Q: The target is HypA, a nickel metallochaperone for hydrogenase maturation, from Pseudomonadota.

Target sequence: MHEQHLMQDVMRQIESVASREQAGEILRVRVWLGALSHFSAASFTEHFRRLAAGSCMQNASLELTKSEDIHHPDAQGVIIESIDVSPPVAGREDTKMTCSRSREC

Starting minibinder, 73 residues: NLPPHRRRIYPRIIFKRLPDGALVTVEFHYRGGRLTMTVRASSPRVDRRAIRRRYARRARRFARRVRAELAAQ

Computed backbone of the complex, before any changes:
């Protein structure tokens, strides 16, 4: 599985969590990159920006930590540690950038 | 420039590739004082019970950390 496919799964999961939490926009995503993951901070940022375009993550800032500990139990992985969100706008605003699905409420 | 009603969600999600190429996702959920763990795998060959056992202590540590951060608000 290539890094692009993994990134699609990462983005889908972040959106799913934000939707379950009734979030408006995603403002910040904090990510930990394992020392043996296939991502540098630069490569993760590039994939994130490309896939975030036109989504509820379009304006999100990205806070990355690249671990150097090859013995970490998750050294081969990536961890989404936390997400900062705005609340949904009160009332019936027609924003295109919210993570919540209107027909699924 | 920070929005006035910003909130932080603590959905720790671990993405890990196993040596055979299978993708595993471990998600910790802490909501309303309860901790749950969801394990997803791209292959039915993955032993999800073993993964749950491997992450149990880390899930409890995560919940303690989140609880402490929420209390500090």

How does this design sit on the target?

A: All structures and outcomes here come from computational predictions, not measurements. The binder's first two strands form backbone hydrogen bonds with target Val78, Ile80, Ile83 and Val85. Its side chains reach the target's helical residues from Leu6 to Glu21, while its own helix meets the target loop at Asp74.

Q: What does Arg6Met do? That loop arginine rests on target Leu27, near the like charge of Arg28.

A: Predicted binding is about the same, so the parent sequence, the best design so far, stays. Methionine touches target Leu27 and Asp84. Binder Arg8 now lies near target Arg28, so one repulsion may replace another.

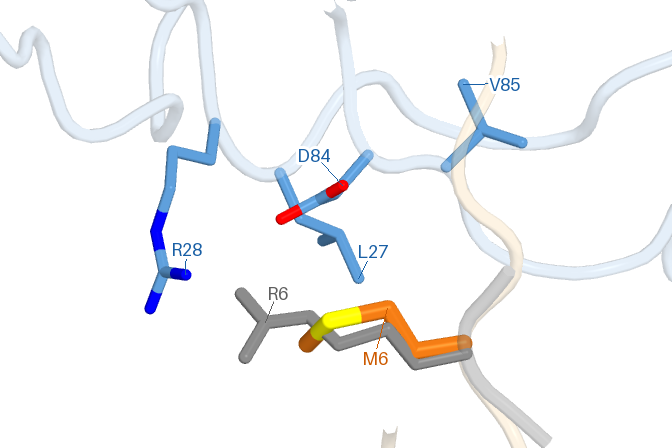
Arg6Met, with the old side chain gray, the new one orange, and target Leu27, Arg28, Asp84 and Val85 blue. Throughout, dashed lines are the polar contacts of just the one model drawn; the text goes by what most predictions agree on, which may be fewer bonds.

Q: And Ile9Arg with Ile14Arg? In the first strand, Ile9 touches target Glu21 and Val85; in the second, Ile14 touches target Asp74 and Ile79.

A: This is a poorer predicted binder and is dropped. The arginines form salt bridges with target Glu21 and Asp74, but binder positions 7 and 9 stop packing against target Val85. The new charge pairs may not repay that nonpolar contact, though neither substitution is tested alone.

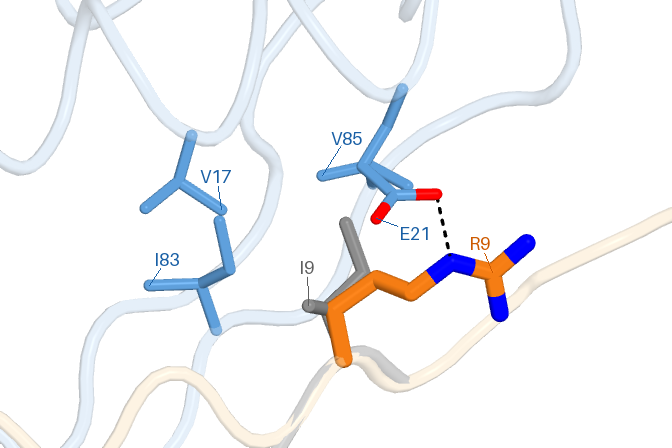
Ile9Arg with target Val17, Glu21, Ile83 and Val85.

Q: What about His5Glu, where the binder's loop only grazes target Val85 and Pro87?

A: It leaves predicted binding essentially unchanged and is not kept. Glutamate lies against target Pro87 without finding a charged partner, which may be why it adds little.

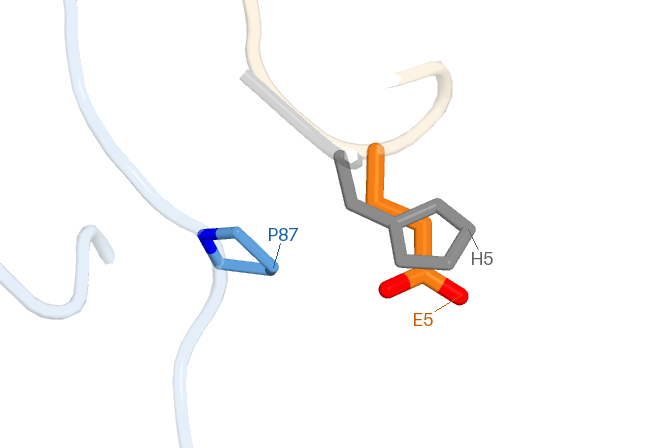
His5Glu beside target Pro87.

Q: Pro3, in the same loop, has no lasting target contact. How does Pro3Leu fare?

A: Predicted binding holds level, and proline stays. Binder Arg6 gains a salt bridge to target Asp84, but leucine finds no stable contact, so its nonpolar surface probably goes unused.

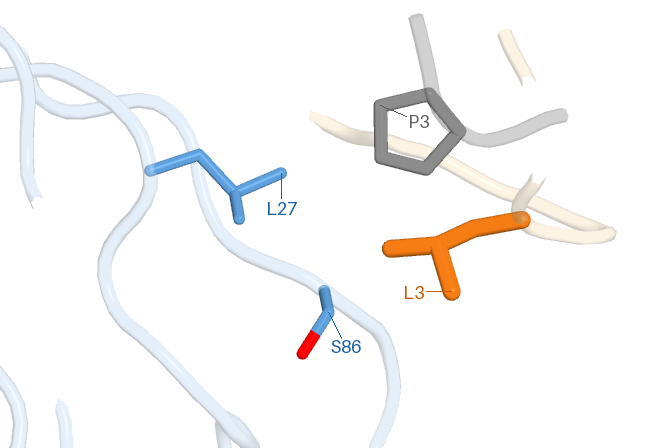
Pro3Leu with target Leu27 and Ser86.

Q: Suppose Phe15Ile, Arg31Phe and Tyr55Phe come together. Second-strand Phe15 covers target Leu6, Val10, Gln13 and Ile80; third-strand Arg31 pairs with target Glu21; helical Tyr55 hydrogen-bonds to target Asp74.

A: There is no clear change in predicted binding, and none is adopted. Ile15 still touches target Leu6 and Val10, while the phenylalanines give up the salt bridge and hydrogen bond. New packing elsewhere, including binder Ile9 against target Val17, may compensate.

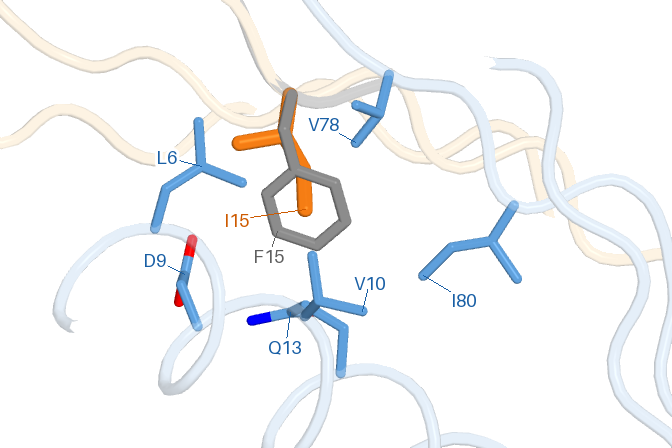
Phe15Ile with target Leu6, Val10, Gln13 and Ile80.

Q: What happens with Ile9Val, trimming the side chain that meets target Glu21 and Val85?

A: Predicted binding is stronger, and this becomes the parent sequence. Valine keeps the backbone bond to target Ile83 and packs against Glu21 and Ile83. A smaller branched side chain may fit more comfortably between the target's helix and strand.

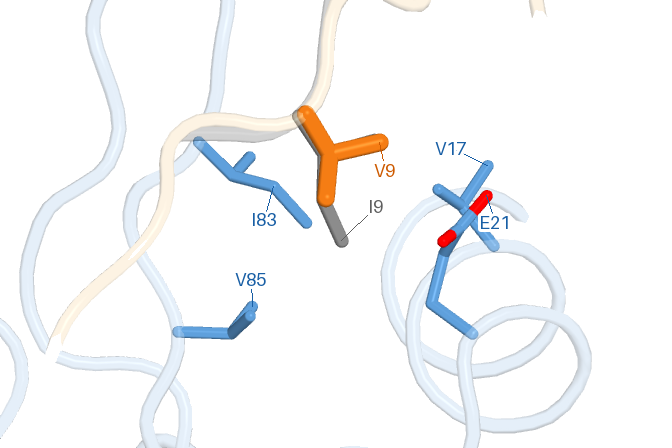
Ile9Val among target Val17, Glu21, Ile83 and Val85.

Q: How about Phe15Val, Arg17Ser and Thr25Arg, all in strands? Phe15 covers the target patch around Leu6 and Val10, Arg17 brushes target His2 and Gln76, and Thr25 touches target Gln13.

A: Together they weaken predicted binding and are discarded. Arg25 gains a salt bridge to target Asp9 and a hydrogen bond to Gln13, and Ser17 remains peripheral. However, Val15 loses target Gln13 and Ile80, and binder Arg40 loses its bond to that glutamine. Valine may be too small here, but its effect is not isolated.

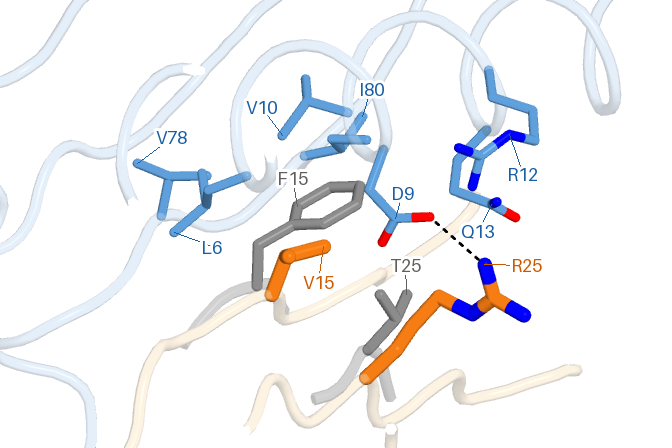
Phe15Val and Thr25Arg with target Leu6, Asp9, Val10, Gln13 and Ile80.

Q: What of Arg7Thr, Gly21Thr and Tyr55Lys? First-strand Arg7 bonds to target Glu21 and Val85, third-strand Gly21 has no regular target contact, and Tyr55 hydrogen-bonds to target Asp74.

A: Predicted binding is far weaker, so the parent sequence stands. The variant cannot be placed reliably on the target, leaving no contacts to explain the loss or single out a substitution.

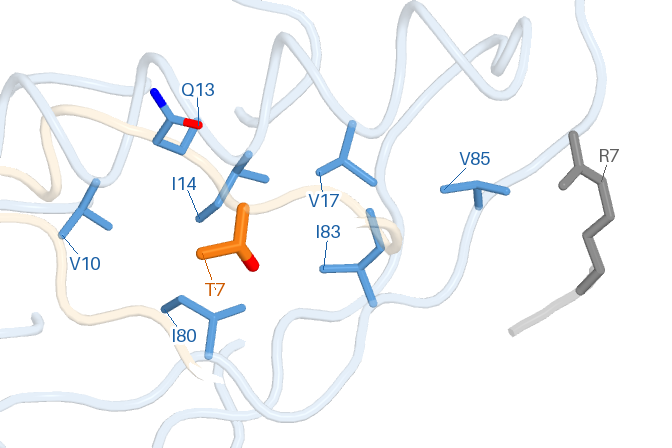
Arg7Thr, with the variant laid onto the earlier pose, and target Val17, Ile80, Ile83 and Val85.

Q: And Pro11Ile with Glu27Gln? Second-strand Pro11 touches target Val17, and third-strand Glu27 forms a salt bridge with target Arg20.

A: The pair makes a better predicted binder, and both carry forward. Ile11 still touches target Val17, while Gln27 gives up the salt bridge, so the contacts do not explain the gain. Isoleucine generally suits a strand better than proline, but either substitution could be responsible.

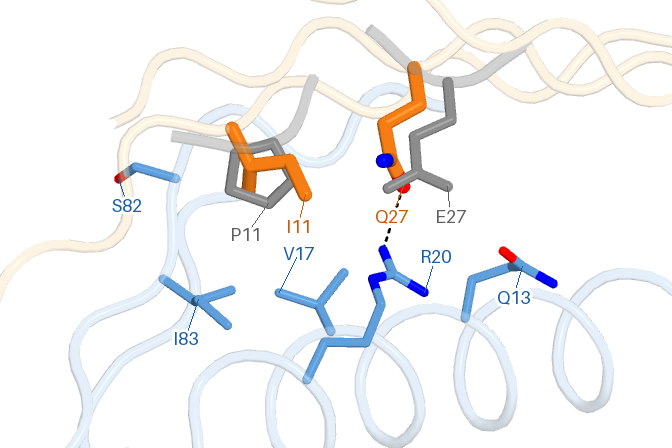
Pro11Ile and Glu27Gln with target Gln13, Val17, Arg20 and Ile83.

Q: What follows from Leu2Arg, Ile11Thr and Ile13Ala? Loop residue Leu2 has no settled contact, Ile11 meets target Val17, and second-strand Ile13 packs against and backbone-bonds to target Ile80.

A: Predicted binding is much the same, and the parent sequence stays. Arg2 finds no partner, Thr11 touches target Val17 and Ile83, and Ala13 keeps the backbone bond while touching target Gln13. The preserved strand pairing may explain the tolerance.

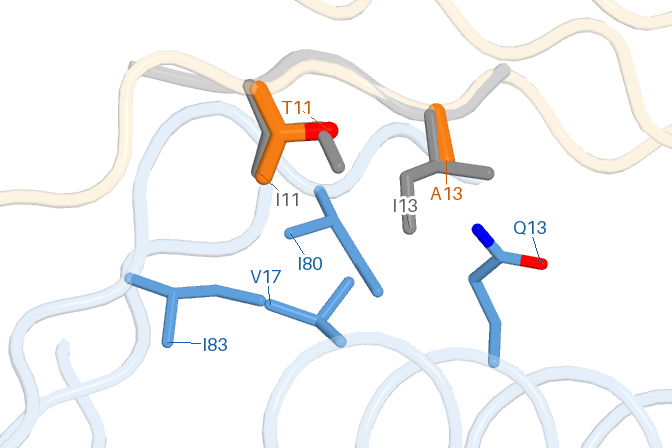
Ile11Thr and Ile13Ala with target Gln13, Val17, Ile80 and Ile83.

Q: How do Arg6Glu and Gln27Val do? Arg6 touches target Leu27 and pairs with Asp84 near Arg28; Gln27 skims target Val17 and Arg20.

A: They make no real difference to predicted binding and are set aside. Glu6 pairs with target Arg28 but sits near Asp84, apparently trading one attraction and repulsion for another. Val27 only brushes target Gln13.

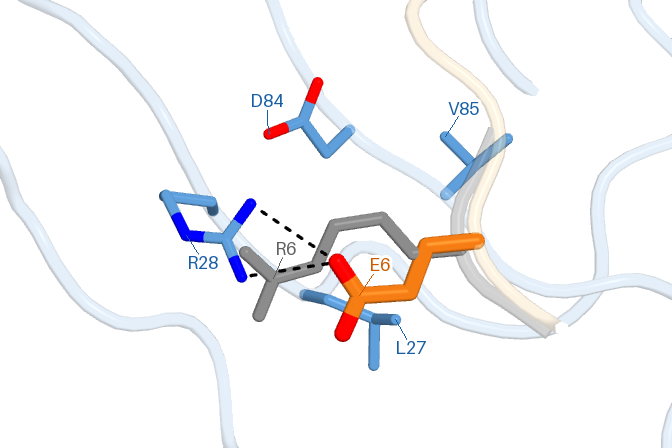
Arg6Glu with target Leu27, Arg28, Asp84 and Val85.

Q: What if Arg6Glu joins Ile13Ala and Phe15Ile? Arg6 sits as before, Ile13 meets target Ile80, and Phe15 touches target Leu6, Asp9, Val10 and Gln13.

A: This trial gives stronger predicted binding, and all three enter the parent sequence. Glu6 pairs with target Arg28, Ala13 retains target Ile80, and Ile15 exchanges target Gln13 for Ile80. Binder Val9, Ile14 and Lys16 gain contacts with target Val17, Asp74 and Pro73, respectively. Smaller side chains may let the strands settle closer. Each substitution also appears in a neutral trial, so the benefit seems to depend on context.

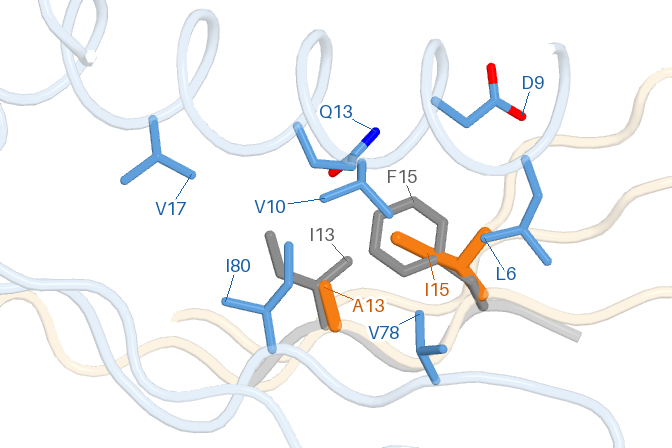
Phe15Ile and Ile13Ala with target Leu6, Asp9, Val10, Gln13 and Ile80.

Q: And Arg7Tyr? The arginine has a salt bridge to target Glu21, bonds to the backbones of Glu21 and Val85, and leans on Val85.

A: Predicted binding is comparable, and arginine stays. Tyrosine preserves all those contacts except the salt bridge, suggesting the charge is dispensable.

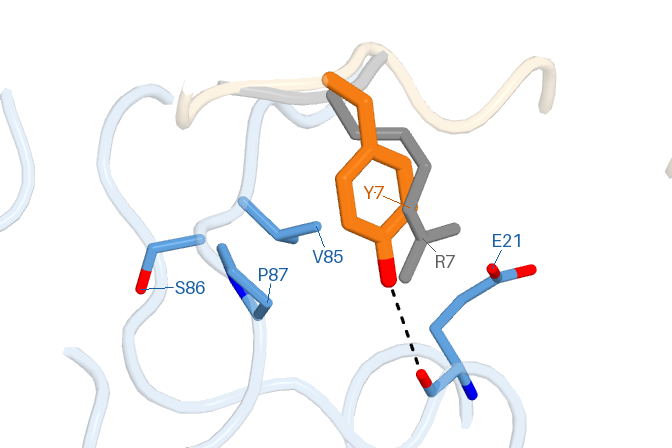
Arg7Tyr with target Glu21, Val85, Ser86 and Pro87.

Q: Third-strand Leu23 lies against target His5, Leu6 and Asp9. What does Leu23Ala do?

A: Little changes in predicted binding, and leucine is retained. Alanine merely grazes target Asp9, while binder Ile15 picks up target Gln13. The leucine's packing seems to contribute little overall.

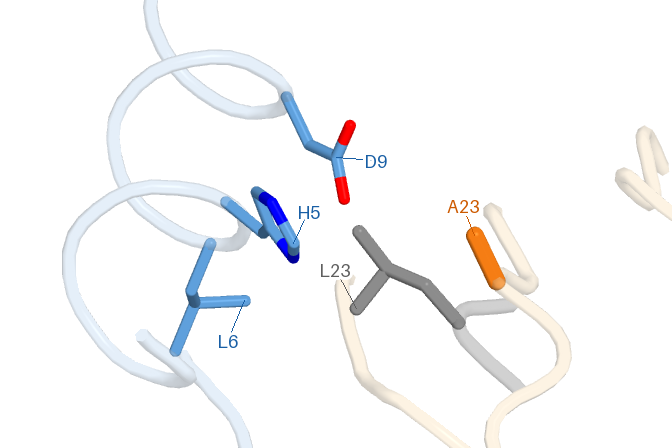
Leu23Ala with target His5, Leu6 and Asp9.

Q: What about Val9Ser with Arg58Lys? Val9 touches target Val17, Glu21, Ile83 and Val85, and helical Arg58 pairs with target Asp74.

A: The result is a far poorer predicted binder, and it is dropped. Lys58 keeps the salt bridge. Ser9 hydrogen-bonds to target Glu21 but loses the three nonpolar partners and the backbone bond to Ile83, and binder Glu6 loses its contacts too. A polar residue in this hydrophobic site is the likelier cause, though it is not tested alone.

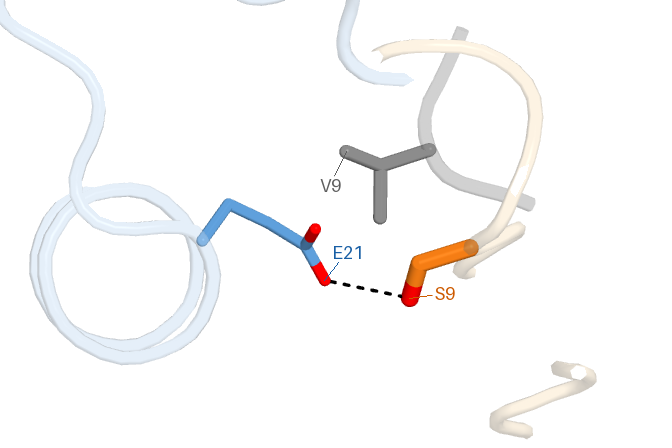
Val9Ser beside target Glu21, with the old binder laid onto the new pose.

Q: How does Ala13Ser fare, where alanine touches and backbone-bonds to target Ile80?

A: Predicted binding stays about level, so alanine remains. Serine keeps both contacts and adds a hydrogen bond to target Gln13, which may only repay the cost of taking its hydroxyl out of water.

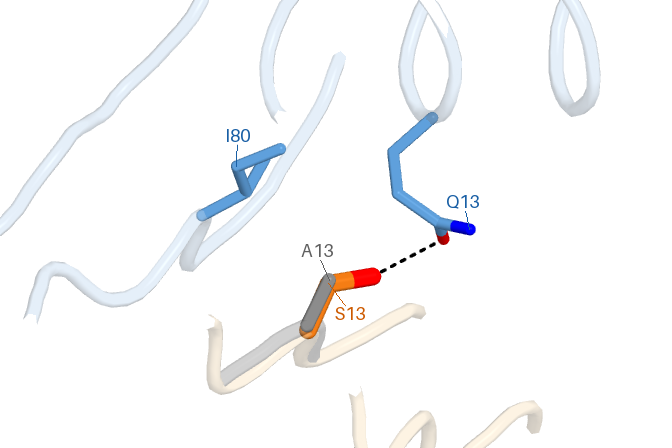
Ala13Ser with target Gln13 and Ile80.

Q: Which design comes out best overall?

A: The one carrying Arg6Glu, Ile9Val, Pro11Ile, Ile13Ala, Phe15Ile and Glu27Gln. Its predicted binding is far stronger than the starting design's, and its interface is modelled with confidence.

Final sequence: NLPPHERRVYIRAIIKRLPDGALVTVQFHYRGGRLTMTVRASSPRVDRRAIRRRYARRARRFARRVRAELAAQ

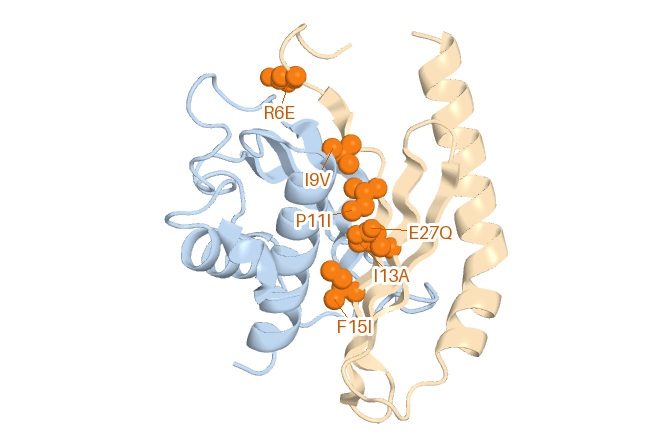
The final complex, with the target pale blue, the binder pale orange and side chains that differ from the start as orange spheres.

Q: So what does this target want from a binder?

A: The predictions favor strand pairing, with binder positions 7, 9, 13 and 15 bonded to the backbones of target Val85, Ile83, Ile80 and Val78. Along those strands they favor compact nonpolar side chains. Valine at 9, amid target Val17, Ile83 and Val85, is the only gain shown in isolation. Combinations support isoleucine at 11 against target Val17, a small residue at 13, and isoleucine at 15 against target Leu6, Val10 and Ile80.

Around that core, binder Glu6 pairs with target Arg28, binder Arg7 and Arg31 with target Glu21, and binder Lys16 and Arg58 with target Asp74, while binder Gln27 hydrogen-bonds to target Gln13 and Arg20. The opening loop and position 23 tolerate the changes tried.

On the evidence of combined substitutions, the predictions argue against arginine or serine at 9, against Phe15Val together with Arg17Ser and Thr25Arg, and against Arg7Thr together with Gly21Thr and Tyr55Lys. They favor preserving strand pairing and nonpolar packing over adding salt bridges.